# Mutating a minibinder against methylated-DNA--protein-cysteine methyltransferase

The target is methylated-DNA--protein-cysteine methyltransferase from Actinomycetes.

Target sequence: MVIAKVETPFGALGIATSARGVVEVNLLGPVLDDDPSAADPEAQAVAELAAQQFREYFAGQRREFALPLDCDVFTQDSFRARALTALRDVPYGQVVTYGELAEMAGSPRAARAAGSACATNPLGILIPCHRVVPASGGAGSFGAYAGGREMKRWLLELEGWPPANL

Starting binder: MRIEFEGLRPEERREVARLIRRFAREYDEVRVRRRLGPRGPVLYIFFYRAGQFPEVRWILLREVRRFFARL

Predicted structure:
Amino acid sequence: MVIAKVETPFGALGIATSARGVVEVNLLGPVLDDDPSAADPEAQAVAELAAQQFREYFAGQRREFALPLDCDVFTQDSFRARALTALRDVPYGQVVTYGELAEMAGSPRAARAAGSACATNPLGILIPCHRVVPASGGAGSFGAYAGGREMKRWLLELEGWPPANL
Amino acid sequence: MRIEFEGLRPEERREVARLIRRFAREYDEVRVRRRLGPRGPVLYIFFYRAGQFPEVRWILLREVRRFFARL
Repeated sequence: MVIAKVETPFGALGIATSARGVVEVNLLGPVLDDDPSAADPEAQAVAELAAQQFREYFAGQRREFALPLDCDVFTQDSFRARALTALRDVPYGQVVTYGELAEMAGSPRAARAAGSACATNPLGILIPCHRVVPASGGAGSFGAYAGGREMKRWLLELEGWPPANL
Repeated sequence: MRIEFEGLRPEERREVARLIRRFAREYDEVRVRRRLGPRGPVLYIFFYRAGQFPEVRWILLREVRRFFARL
């Protein structure tokens, strides 16, 4: 497994990859190690591609990711799997409420479970749980986020949400 | 088929309802929510069929006629 590091204003994030794709995105962990595992050239190629796409995203130059994923969260027969799968469809610059995500996942009354699904997201940013906000979200309340509230605000502002008045 | 609207103005509701009704035999319920987006107003449209998870689309309001013309 290879780990790429990408700098953000909140520290480096870590992207773990295998030969089949991105395994995990760690939003605030120090991903410091060095090393090294071994250099599986296919995992290294995935890591370099992922790092490039994340840097483009943070620069405002990429709105969608085109990366292979090697994560079994989507294969489970569970509400969490359905919620995280549905969340991948929420476009750049749009948000949904936790209740709307629960509705998309087929259990419209399960907003708290949608929040738990977001809190356990193994692929931060690639599964865009920063795009899920509370229904009562006034301008100062974006809800919790595994990378912290300031990172969530920064990601939403990068994506242009909330839009300026037109 | 039932259609539920949130946030649309009356003329928007009439236009969108007219477009959706052409597909009334395919869906049991459609919920339409208007939201702002970086490129202007966006409709979140949830299409429900019994026994299935909803289909969801995000469509710029100004492109809604074109979207339904392609269906």

All structures and effects on binding here are computed predictions, not measurements.

## V42P and W58S

For the V42P, W58S design, predicted affinity falls relative to the starting binder, our first baseline. V42 lies against target Q94, and W58 covers target D89, V90, P91 and M104. The variant has no reliable pose. Proline may disrupt the third strand, and serine cannot replace an indole's surface.

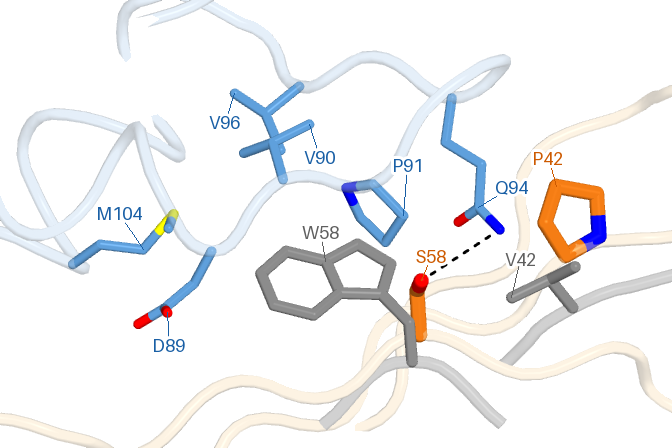
W58S and V42P near target D89, V90, P91, Q94 and M104, with old side chains gray, new ones orange and target residues blue. The close-ups each come from a single predicted structure, whose polar contacts are dashed; a bond that most other predictions lack is treated as absent in the text.

## P38S and W58H

P38S with W58H seems to diminish predicted affinity. Loop residue P38 rests on target G93, but the variant's placement is uncertain. Histidine may be too small and polar for W58's largely nonpolar patch.

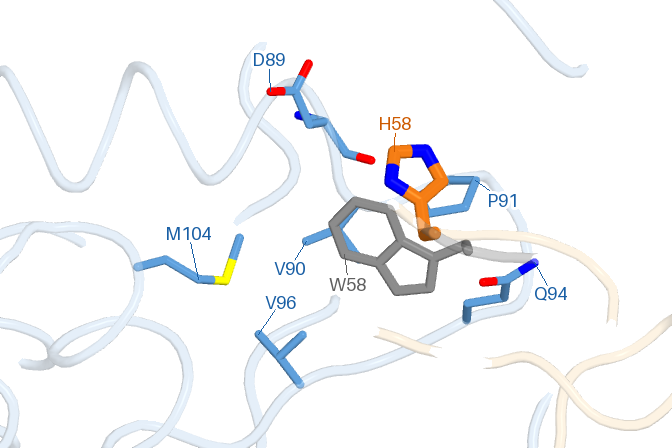
W58H beside target D89, V90, P91 and M104.

## R35M and F53W

The modelled interface for R35M with F53W is likely worse than the baseline's, and no convincing pose emerges. Methionine cannot keep R35's salt bridge to target E100, and tryptophan may crowd the spot where F53 meets target R82, A105 and G106.

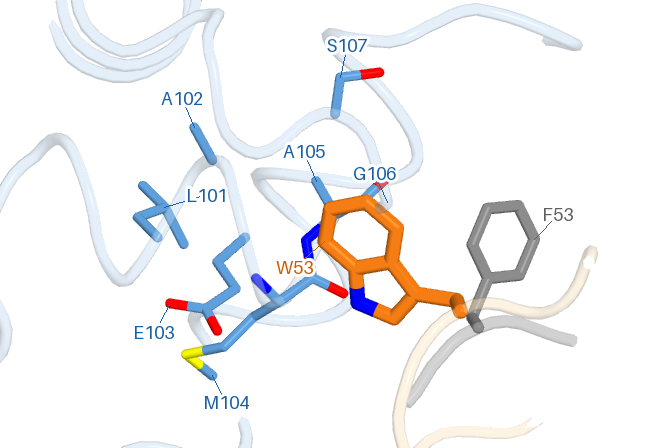
F53W overlaid on the earlier pose, beside target residues L101 through S107.

## Y44L and F53I

The model says Y44L with F53I strengthens the interface, making this the baseline. L44 gives up tyrosine's packing on target V96, while I53 keeps target R82 and G106. Elsewhere, binder W58 trades M104 for V96, V56 picks up M104, and the L36 backbone hydrogen-bonds to target Q94. The gain may come from this resettling.

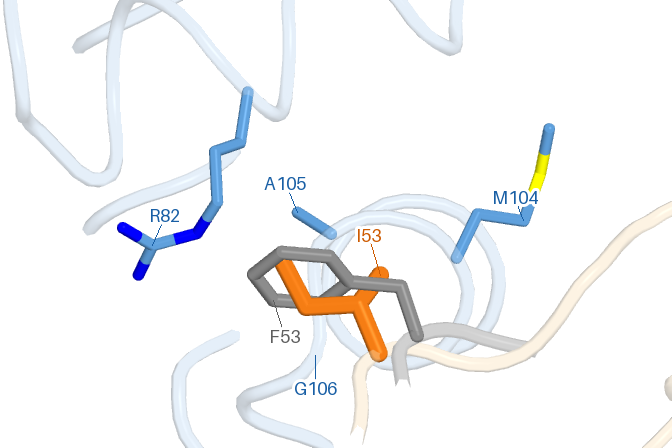
F53I near target R82, M104, A105 and G106.

## R33K and R35H

R33K with R35H is likely an improvement, and both carry forward. On the second strand, K33 retains the salt bridges to target E100 and E103 and adds packing on E100. H35 exchanges a salt bridge for hydrogen bonds to E100 and the target V95 backbone. These additions plausibly outweigh losing the L36 backbone bond to Q94.

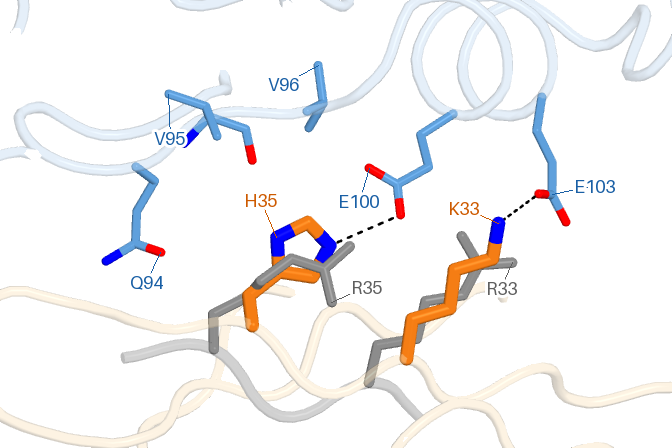
R33K and R35H near target V95, E100 and E103.

## H35R and Q52R

For H35R with Q52R, predicted affinity drops below the baseline. R35 keeps the V95 backbone bond and restores the salt bridge to target E100, and L36 regains its bond. Binder K33 stops packing on E100, and position 52 makes no lasting contact either way. The contacts do not clearly explain the decline.

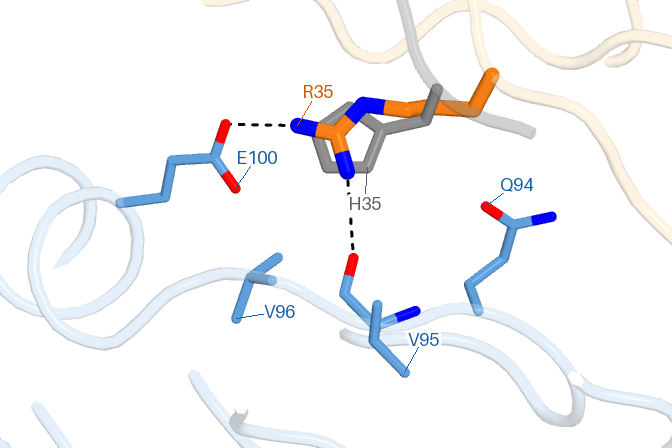
H35R near target Q94, V95 and E100.

## R31K, L36G, L44F and Q52R

Together, R31K, L36G, L44F and Q52R seem to enhance predicted affinity, giving a new baseline. K31 preserves the salt bridge to target E103, and R52 stays uninvolved. G36 trades packing on target P163 and L166 for a backbone hydrogen bond to Q94. Where L44 only grazes the target, F44 packs on V96, E100 and M104.

Binder W58 also gains D89 and M104, while K33 loses its E103 bridge and E100 packing, and H35 its V95 bond. Fuller nonpolar packing is a reasonable explanation, but no mutation is isolated.

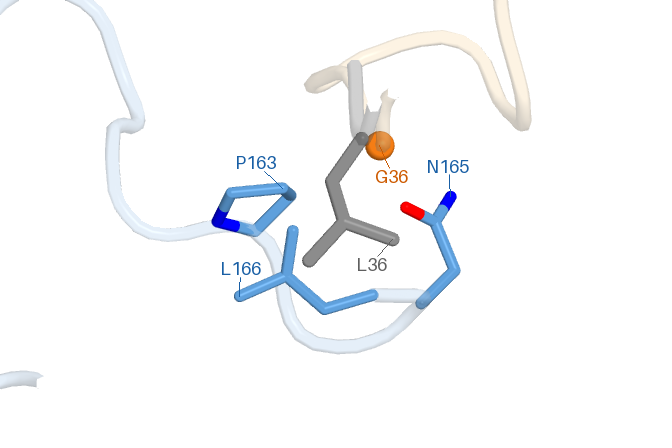
L36G near target P163, N165 and L166.

## V42I and F44Y

The modelled interface for V42I with F44Y is likely much worse than the baseline's. I42 still touches target Q94. Y44 leaves phenylalanine's V96, E100 and M104 patch to hydrogen-bond with Q94 and the V95 backbone. Binder G36 and W58 lose Q94, and V56 loses M104. The new polar contacts apparently do not repay the displaced ones.

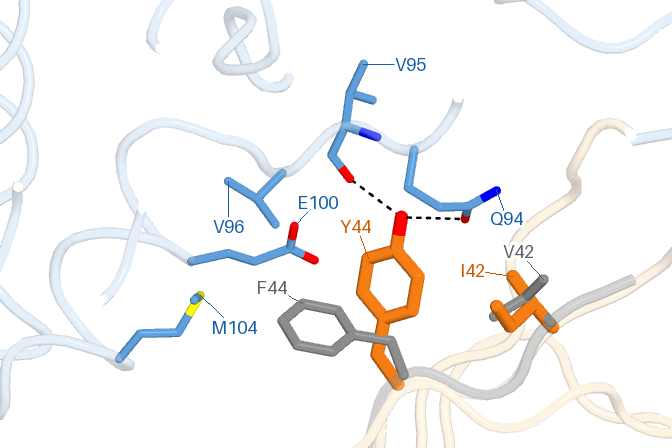
F44Y and V42I near target Q94, V95, V96, E100 and M104.

## R39Q and I53T

The model says R39Q with I53T leaves the interface about as strong, so the baseline stands. Q39 removes a positive charge near target R63. T53 gives up isoleucine's packing on target R82 and A105 and only brushes the surface, and binder P38 leaves G93. Relieved repulsion may offset the lost packing.

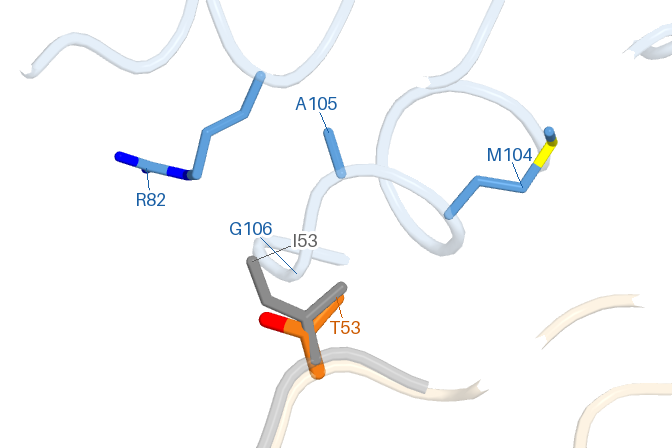
I53T near target R82, M104, A105 and G106.

## P38H and I53L

P38H with I53L is likely a setback. Position 38 moves from target G93 to G160, and L53 keeps target R82 but loses A105. Binder H35 gains a hydrogen bond to E100 and P54 packs on M104, yet the altered loops may fit less well overall.

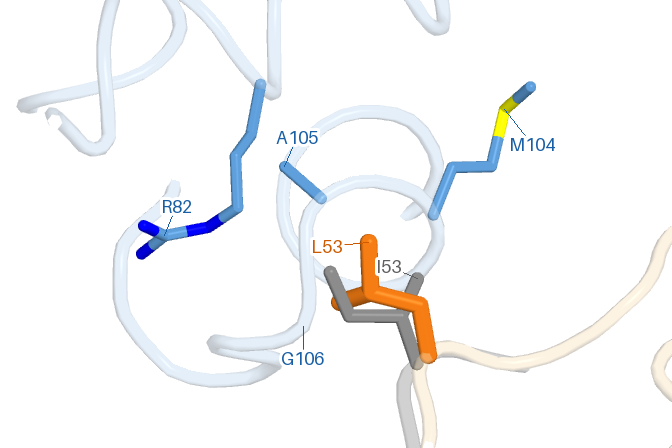
I53L near target R82 and A105.

## F46Y and Y48F

For F46Y with Y48F, predicted affinity falls sharply, with no dependable pose. In the baseline's third strand, F46 packs on target E103 and M104, while Y48 packs on and hydrogen-bonds to E103. Moving the hydroxyl removes that donor and may bury a polar group against methionine.

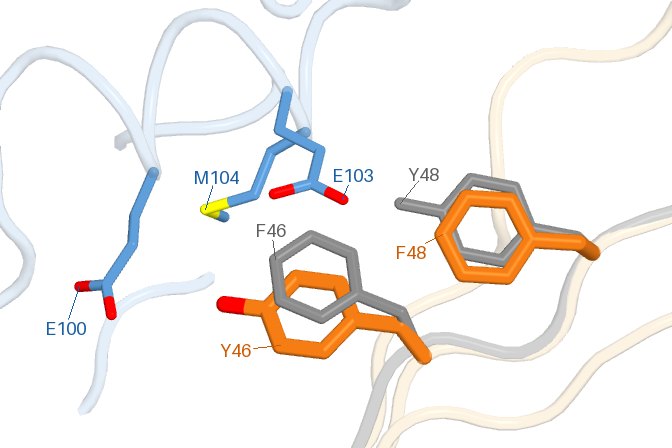
F46Y and Y48F overlaid on the earlier pose, near target E100, E103 and M104.

## G40T and P54W

G40T with P54W seems to cut predicted affinity greatly, and the binder no longer docks convincingly. G40 only skims target N165, and P54 skims E103, M104 and G106. Both may matter for loop shape, or tryptophan may simply lack room.

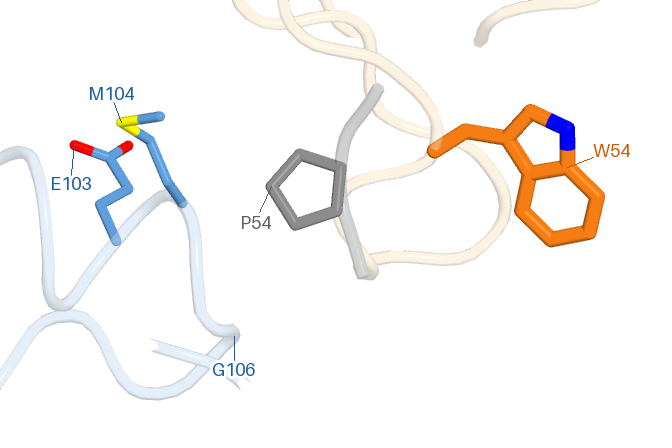
P54W overlaid on the earlier pose, near target E103, M104 and G106.

## G40S and P41A

The modelled interface for G40S with P41A is likely worse than the baseline's. Both positions lose their faint contact with target N165. Binder P38, R39 and V42 also leave G93, R63 and Q94 respectively, although W58 gains V96. This suggests that the glycine-proline pair positions the whole loop.

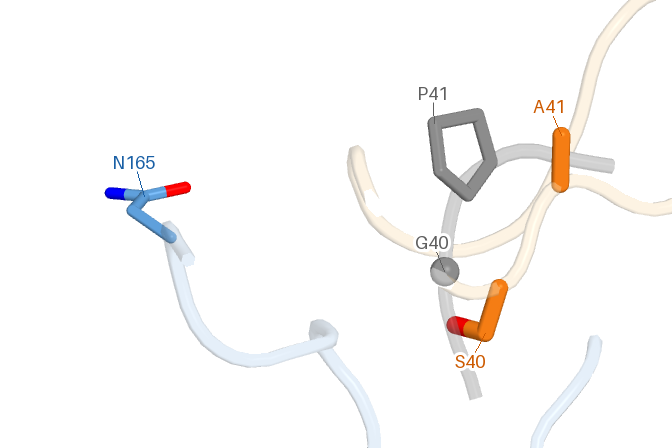
G40S and P41A near target N165.

## P38L and W58V

The model says P38L with W58V greatly weakens the interface, leaving no trustworthy pose. P38's contact with target G93 is small, whereas W58, on the fourth strand, spans target D89, V90, P91, Q94 and M104. Valine is hydrophobic but probably far too short.

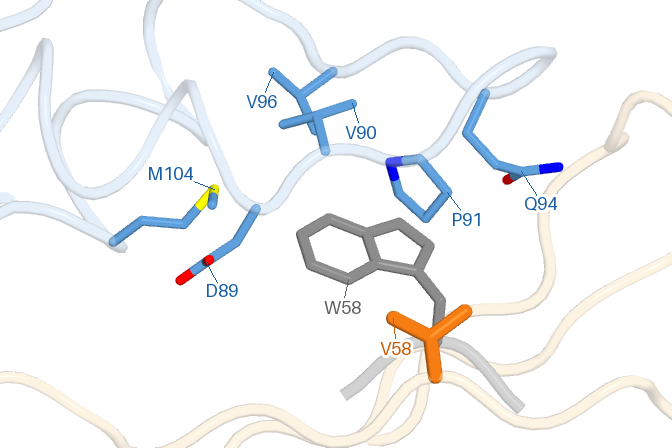
W58V overlaid on the earlier pose, near target D89, V90, P91, Q94 and M104.

## H35K and F44V

H35K with F44V is likely a wash, and neither is kept. Where H35 makes only glancing contact, K35 bonds to the target V95 backbone and forms a salt bridge with E100. Binder K33 also regains E103. V44 loses all of phenylalanine's packing, and W58 exchanges D89 and M104 for V96. Polar gains seem to balance nonpolar losses.

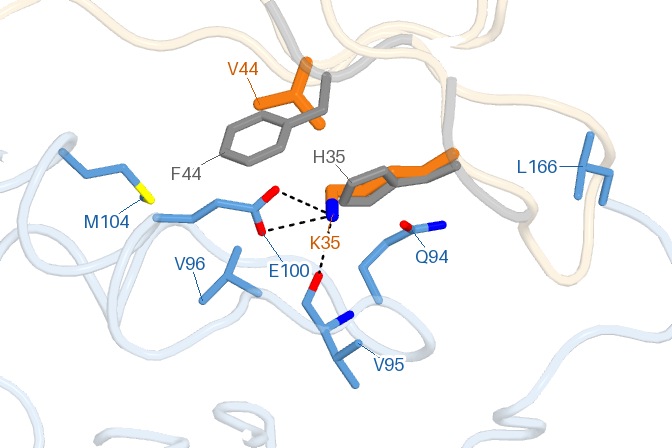
H35K and F44V near target V95, V96, E100 and M104.

## F44W and Y48L

For F44W with Y48L, predicted affinity falls steeply. W44 keeps target M104 but loses V96 and E100, L48 loses both the hydrogen bond and the packing on E103, and binder W58 leaves D89 and M104. Either mutation could be responsible, though this is the second large decline involving Y48.

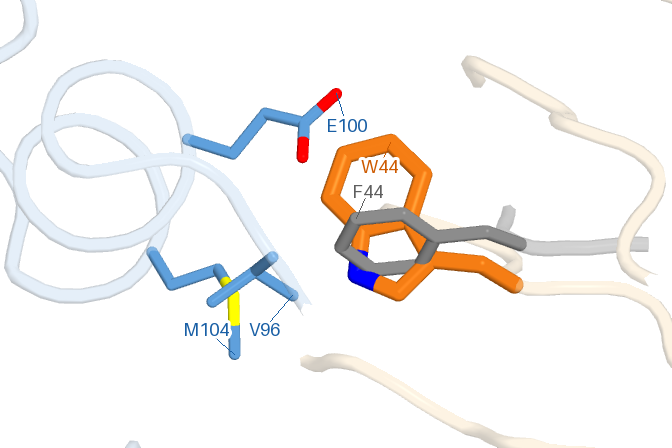
F44W near target V96, E100 and M104.

## H35R and F68L

H35R with F68L seems to enhance predicted affinity, and both are kept. R35 replaces histidine's light touch with a salt bridge to target E100, and binder W58 gains V96. Position 68, in the second helix, makes no steady target contact with either side chain. The bridge is an appealing explanation, but H35R accompanied a decline earlier, so its surroundings or F68L may matter.

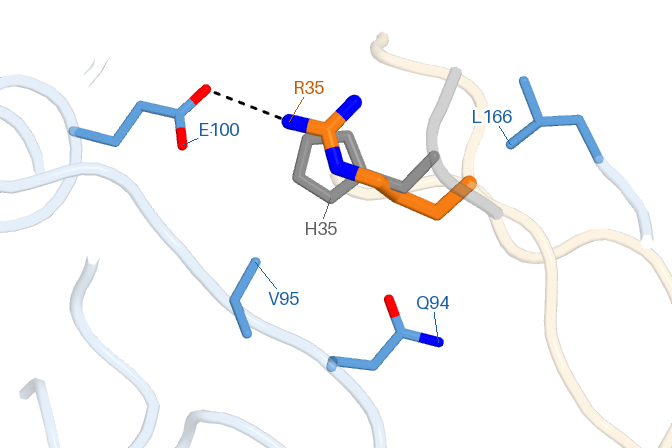
H35R near target Q94, V95, E100 and L166.

## What the target wants

The H35R, F68L design is the best overall, with a confidently modelled interface predicted to be far better than the starting one.

Final binder: MRIEFEGLRPEERREVARLIRRFAREYDEVKVKRRGGPRGPVLFIFFYRAGRIPEVRWILLREVRRFLARL

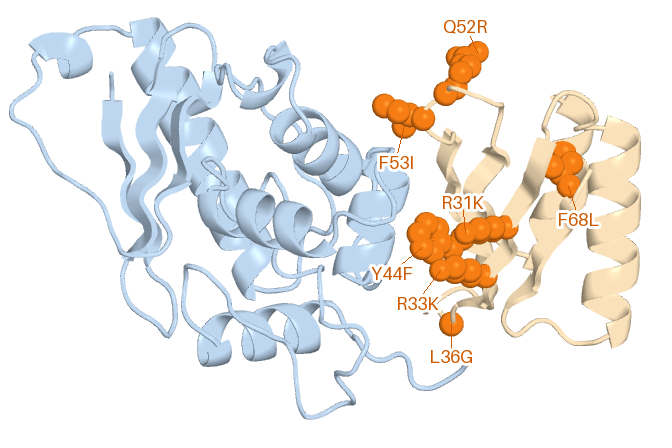
The final complex, with the target pale blue, the binder pale orange and side chains that differ from the start as orange spheres.

The predictions favor a binder sheet that pairs positive charges with aromatic packing. Binder K31, K33 and R35 meet target E103 and E100, while the G36 backbone bonds to Q94 and R34 to the L166 backbone. F44, F46 and V56 gather around target M104, Y48 hydrogen-bonds to E103, and W58 covers V90, P91, Q94 and V96. At position 53, the compact, branched isoleucine suits the surface at target R82, A105 and G106.

Since mutations always come in combination, the cautions are inferences. The predictions argue against shrinking W58, removing Y48's hydroxyl, or replacing loop residues P38, G40, P41 and P54. Position 44 can be smaller in some combinations, but designs that take it from phenylalanine to tyrosine or tryptophan fare much worse.